The target is a DUF1653 domain-containing protein.

Target sequence: MDDARIKAQKDAQGWASVMAGNVYRHFKGGLYVVQGVAVHSETAELLVIYTSKDDPRKMWARPLEMFVSSVDKKKYPRAKQKKRFEKVKAVRNE

Starting nanobody (VHH), numbered sequentially along the chain: QVQLQESGGGLVQAGGSLRLSCAASGNIDRIFAMGWYRQAPGKEREFVAAIDIYGSTGYADSVKGRFTISRDNAKNTVYLQMNSLKPEDTAVYYCASMLGSYWGQGTQVTVSS

All structures and binding effects described here are computed rather than measured.

Round 1 combines F32N in the binder's CDR1 with Y54R and Y59D in CDR2, and computed binding goes down sharply. Originally, F32 rests against target V68 and K83, Y54 lies on target E86 and K87, and Y59 grazes target S17. The variant cannot be placed reliably, possibly because aromatic packing is lost. The starting design remains the template, the best design so far.

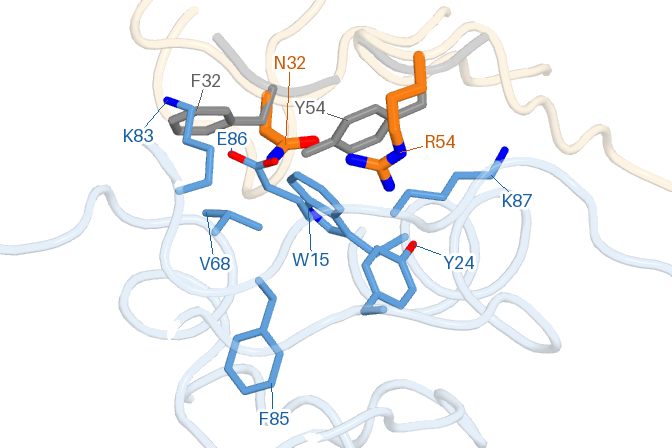
Y54R and F32N overlaid on the earlier pose near target V68, K83, E86 and K87, with old side chains gray, new ones orange and target residues blue. The close-ups each come from a single predicted structure, whose polar contacts are dashed; a bond that most other predictions lack is treated as absent in the text.

In round 2, the CDR2 swaps G58K and Y59L are predicted to be strongly deleterious. Both original residues only brush the target helix around S17, and the variant has no dependable pose. Lysine may crowd the helix, but such faint contacts explain little.

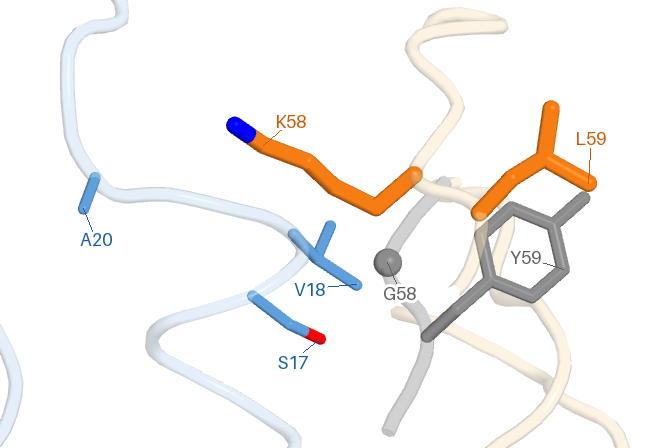
G58K and Y59L beside target S17, V18 and A20.

Round 3 introduces I28E and F32Y in CDR1, and computed binding goes up markedly. Whereas I28 has no stable partner, E28 forms a salt bridge with target K82. Y32 retains the packing against target V68 and K83 and adds W15. Binder D29 also gains a salt bridge to target K83, while binder L99 trades target L64 for V68. Acidic side chains plausibly suit this lysine-bearing target loop, although neither swap is tested alone. Both enter the template.

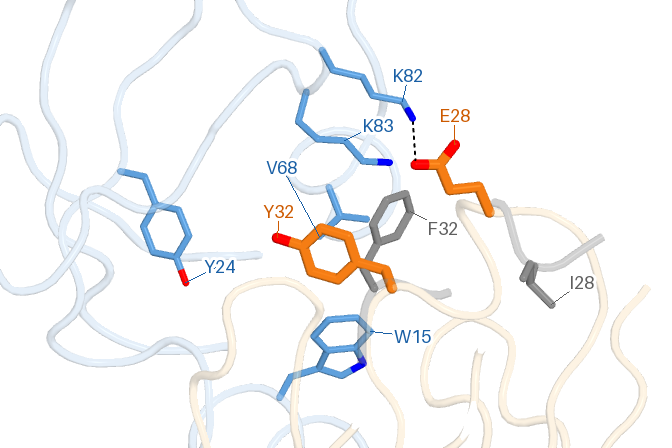
F32Y and I28E with target W15, V68, K82 and K83.

A33L in CDR1 and G58N in CDR2, paired in round 4, are predicted to be beneficial. Leucine extends alanine's contact with target W15 to V18, probably covering more of the helix's hydrophobic face. Asparagine hydrogen-bonds to target S17, which glycine hardly reaches. Binder D29 gains contacts with target S69 and S70, and binder D52 a salt bridge with target K87, while contacts with target K10 and G14 are lost. Both swaps are carried forward.

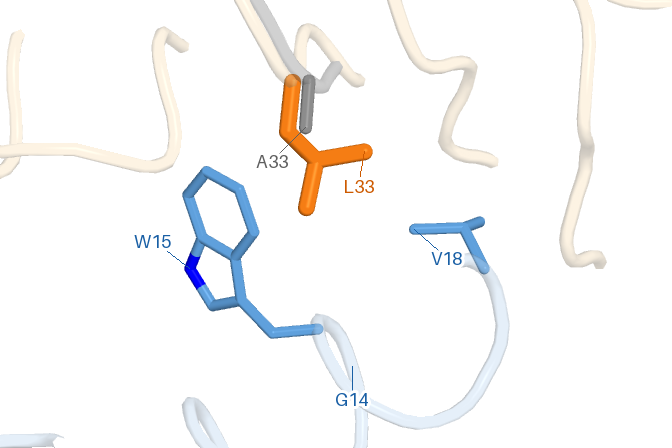
A33L beside target G14, W15 and V18.

Round 5 tests S56N in CDR2 with M98F in CDR3, a pair predicted to be neutral. N56 keeps serine's contacts with target V18 and K87 and adds a hydrogen bond to the V18 backbone. However, F98 only skims target W15, against which methionine packs, and binder D52 loses its salt bridge. Gains and losses may cancel, and the template is unchanged.

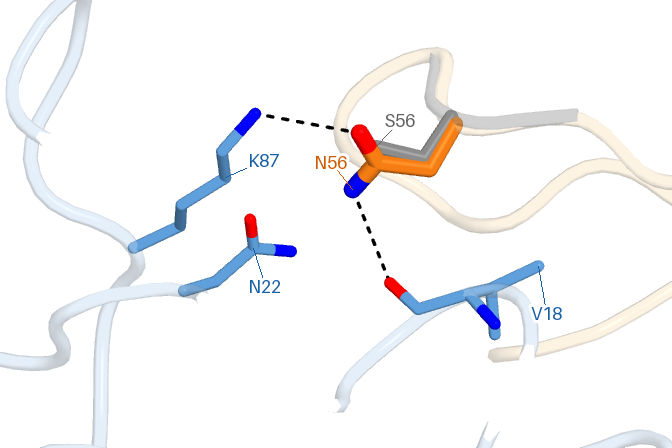
S56N with target V18, N22 and K87.

With R30H in CDR1 and Y54I in CDR2, round 6 sends computed binding far down. In the template, R30 forms a salt bridge with target E65, and Y54 hydrogen-bonds to the target F85 backbone while lying along E86 and K87. No reliable pose emerges. Histidine is shorter than arginine and mostly uncharged, and isoleucine lacks tyrosine's ring and hydroxyl, so either could be responsible.

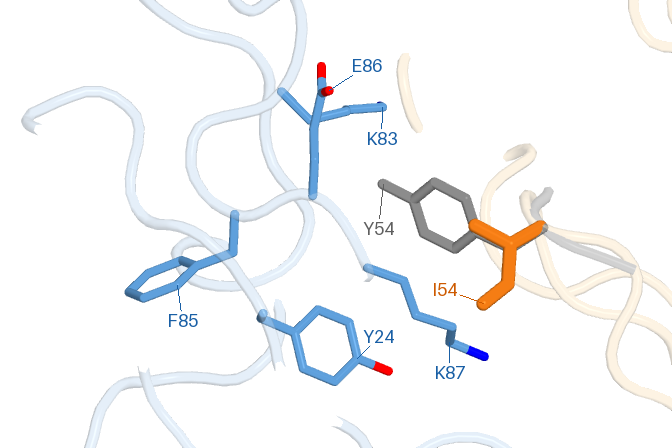
Y54I overlaid on the earlier pose near target F85, E86 and K87.

Round 7 pairs Y32M with D52E and is predicted to be highly deleterious. Y32 normally packs against target W15 and V68, while D52 meets target V18 and pairs with K87. The variant's placement is uncertain. Methionine may substitute poorly for a flat ring, or glutamate may be too long despite preserving the charge.

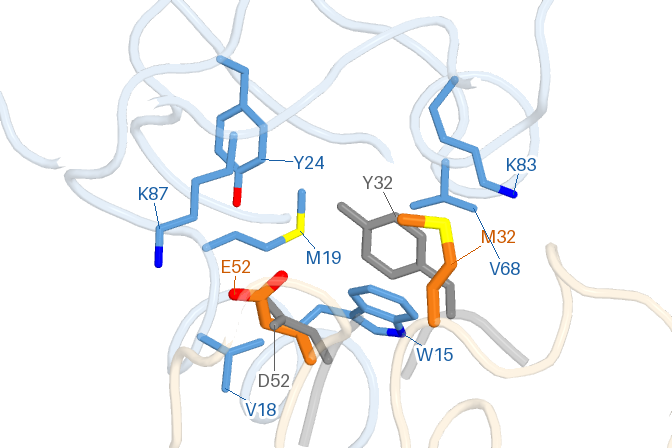
Y32M and D52E among target W15, V18, V68 and K87.

In round 8, E28N in CDR1 accompanies I53F in CDR2, and computed binding drops steeply. Neutral N28 gives up the salt bridge to target K82, and F53 fails to maintain isoleucine's packing against target K83. Binder S56 also loses its packing against target V18. A looser hold on the target's lysine loop is a likely cause.

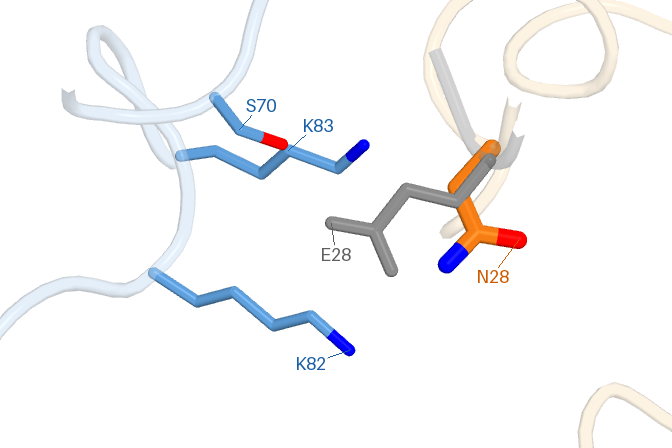
E28N near target S70, K82 and K83.

R30K and I53Q, the swaps of round 9, are predicted to be strongly deleterious. They alter the partners of target E65 and K83, respectively, and leave no trustworthy pose. Lysine keeps the charge but not arginine's hydrogen-bonding geometry, while glutamine makes a hydrophobic position polar. Their effects cannot be separated.

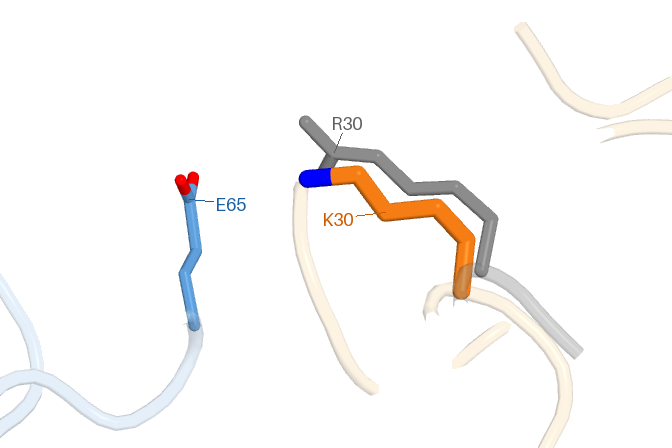
R30K beside target E65.

Round 10 changes every CDR through L33Y, I53E and L99P, and computed binding goes down substantially. Y33 reaches beyond target W15 and V18 to M19, V68 and Y24, and E53 forms a salt bridge with target K83. Yet P99 touches target V68 in place of leucine's W15, L64 and E65. The pose shifts, separating binder E28 from target K82 and costing binder D29 contacts at target S69 and S70. The new interactions apparently fail to compensate.

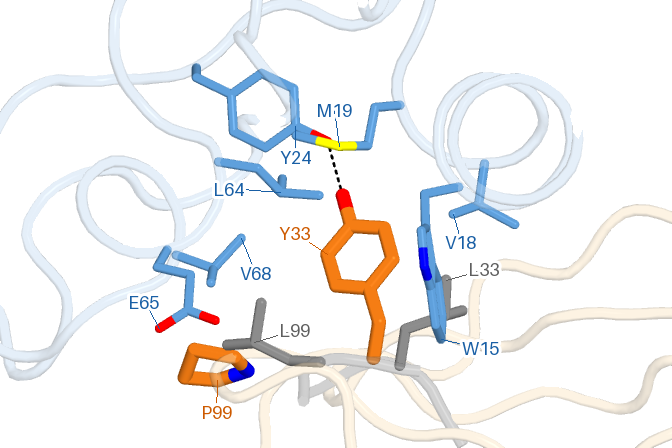
L33Y and L99P with target W15, V18, Y24, L64, E65 and V68.

For round 11, D29E and S56G are predicted to be deleterious. E29 still contacts target S69 and the S70 backbone but lacks aspartate's further hydrogen bond to S70 and salt bridge to K83. Glycine largely surrenders serine's contacts with target V18 and K87, and binder I53 slips off target K83. Side-chain length may matter at both swapped positions.

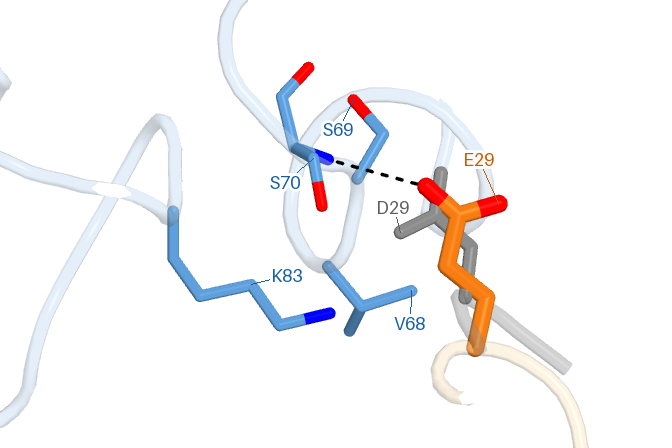
D29E near target S69, S70 and K83.

Round 12 places Y32K and L33Y side by side in CDR1, and computed binding falls a long way. The template residues together cover target W15, V18 and V68, whereas the variant finds no convincing pose. A charge and a bulkier neighbor may both fit this hydrophobic patch poorly.

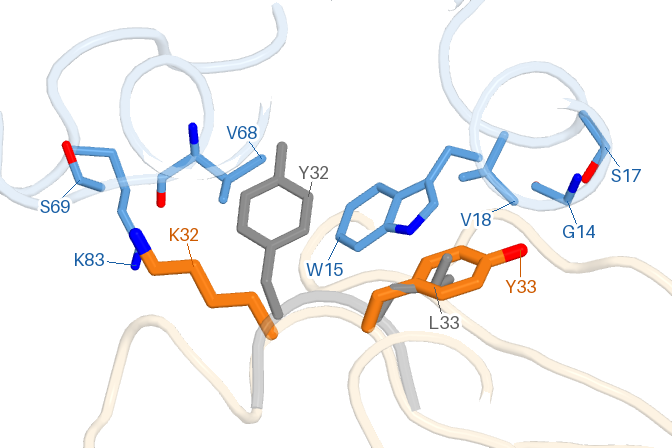
L33Y and Y32K overlaid on the earlier pose near target W15, V18 and V68.

The round 13 combination of D29Y, Y32V and L99M is predicted to be severely deleterious. It removes the carboxylate that engages target S70 and K83, shrinks the side chain against target W15 and V68, and replaces the leucine beside target L64. Without a reliable pose, the cause remains unresolved.

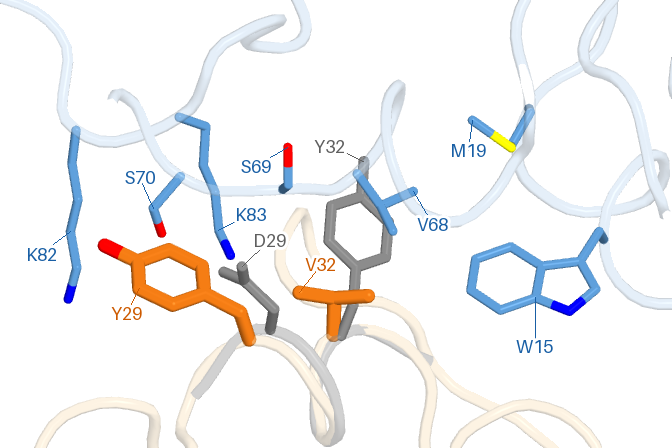
D29Y and Y32V overlaid on the earlier pose near target W15, V68, S70 and K83.

Round 14 couples E28S with the reversion N58G, and computed binding goes down sharply. The salt bridge to target K82 and the hydrogen bond to target S17 disappear, as does binder D52's pairing with target K87. Framework contacts with target K10 and G14 return but seem a poor substitute for these polar anchors.

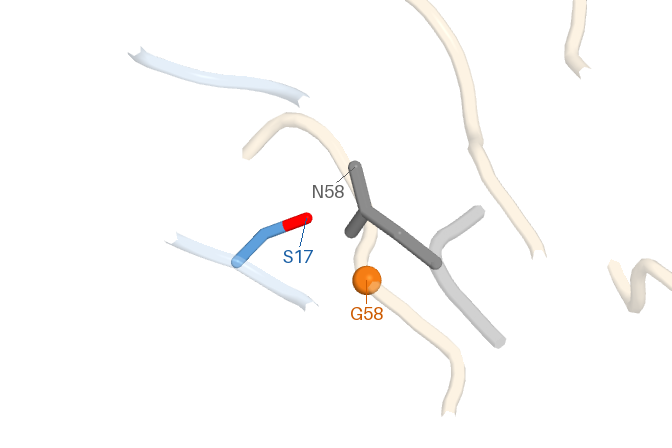
N58G beside target S17.

In round 15, R30K and L33Y together are predicted to be strongly deleterious. K30 preserves the salt bridge with target E65, and Y33 still lies against target W15 and V18. The losses occur in CDR2, where D52 and S56 stop packing against target V18, and N58 against target S17. The larger tyrosine may push CDR2 away from the helix, though R30K could also contribute.

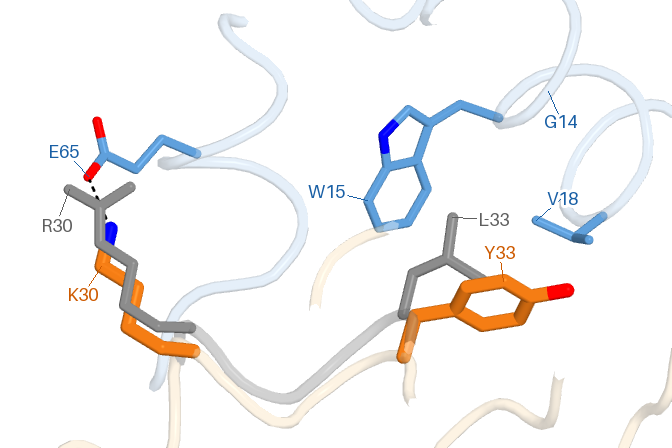
L33Y and R30K with target W15, V18 and E65.

Round 16 joins I31L in CDR1 to S56N and M98F, and computed binding goes up. N56 adds a hydrogen bond to the target V18 backbone and packs against K87, to which serine was hydrogen-bonded. F98 takes over methionine's packing against target W15, and binder D52 loses its salt bridge. Only I31L distinguishes this variant from the neutral one in round 5, yet neither residue at binder position 31 steadily touches the target. Its effect is presumably indirect, perhaps through loop shape. All three swaps enter the template.

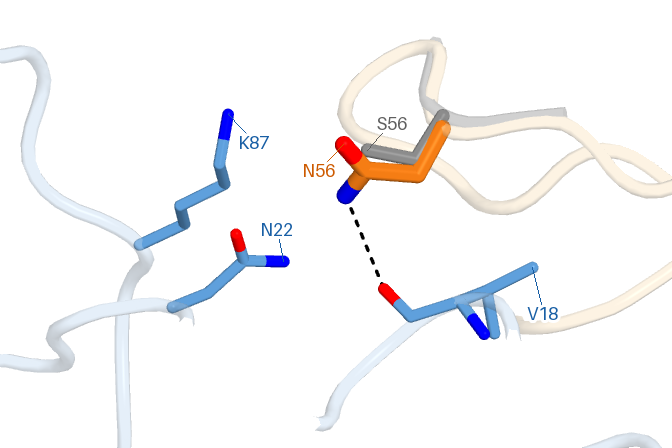
S56N near target V18, N22 and K87.

D52S and N58R alter CDR2 in round 17 and are predicted to be highly deleterious. In the template, D52 rests on target V18 and N58 hydrogen-bonds to target S17, but the variant has no well-defined pose. Serine may be too small for the first role, or arginine too large for the second.

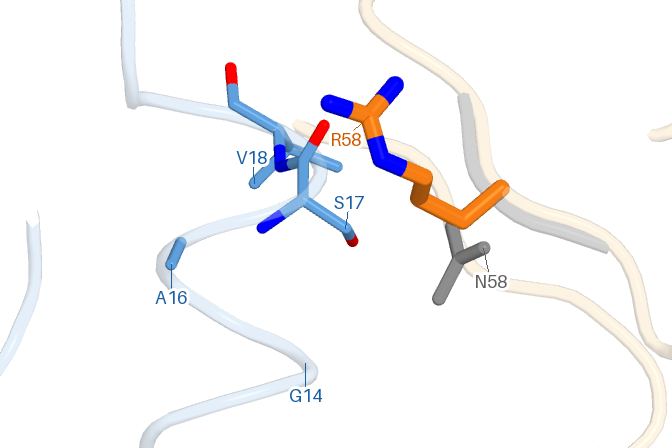
N58R overlaid on the earlier pose near target G14, S17 and V18.

Round 18 applies Y32S, F98T and L99I, and computed binding declines steeply. Each replaced residue contacts target W15, and the variant cannot be positioned with confidence. Exchanging aromatic rings for small polar groups probably strips away much of the cover around that tryptophan.

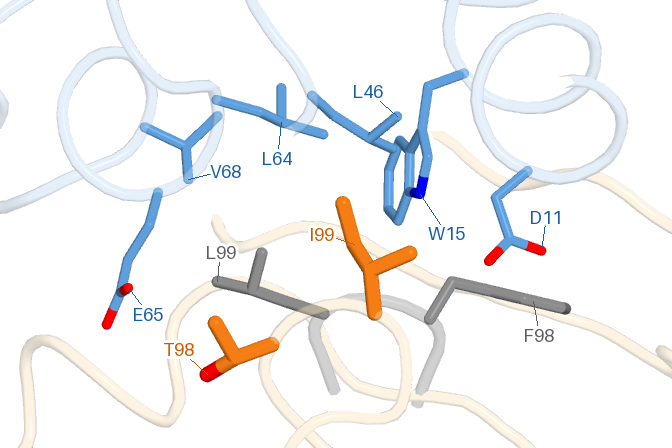
L99I and F98T with target W15, L64, E65 and V68.

In round 19, R30K, Y32F and L33P are predicted to be strongly deleterious. The original residues engage target E65, W15, V18, V68 and K83, and no credible pose remains after the swaps. Earlier designs hold a pose with K30 or F32, so backbone distortion by proline is a plausible but unproven cause. The template stays as it is.

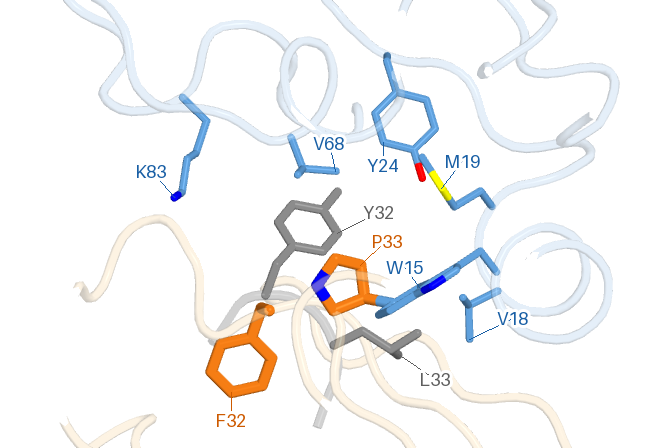
Y32F and L33P among target W15, V18, V68 and K83.

The best design overall comes from round 16 and carries I28E, I31L, F32Y, A33L, S56N, G58N and M98F. Its computed binding is far above that of the starting design, and its interface is predicted with confidence.

Final sequence: QVQLQESGGGLVQAGGSLRLSCAASGNEDRLYLMGWYRQAPGKEREFVAAIDIYGNTNYADSVKGRFTISRDNAKNTVYLQMNSLKPEDTAVYYCASFLGSYWGQGTQVTVSS

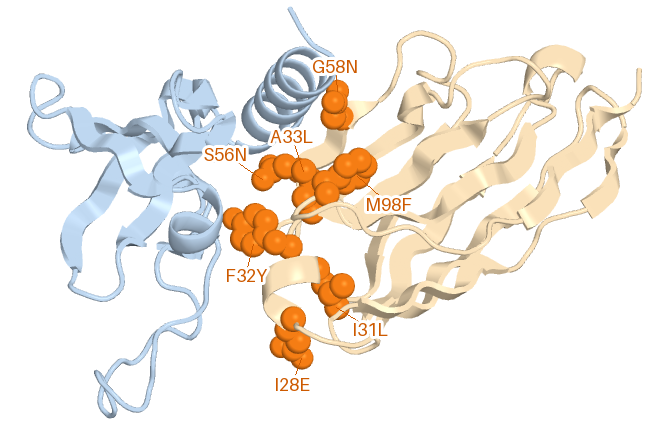
The whole final complex, with the target pale blue, the binder pale orange and side chains that differ from the start as orange spheres.

The predictions favor a binder that covers the target's hydrophobic patch at W15, V18, L64 and V68 with aromatic Y32, medium-sized aliphatic L33, and nonpolar F98 and L99. Around that patch they favor complementary charges, with acidic binder E28 and D29 facing target K82 and K83, and binder R30 facing target E65. In CDR2, the preferred side chains are D52 against target V18, hydrophobic I53 against target K83, Y54 along the target F85 to K87 strand, and compact hydrogen-bonding N56 and N58 at target V18 and S17. Binder L31 is favored alongside N56 and F98 despite making no steady contact.

The predictions disfavor variants that remove the rings at binder positions 32 or 54, neutralize position 28, lengthen the aspartates at 29 or 52, put tyrosine or proline at 33, or place a long basic residue at 58. Because these swaps always come with others, each warning is an inference from combinations.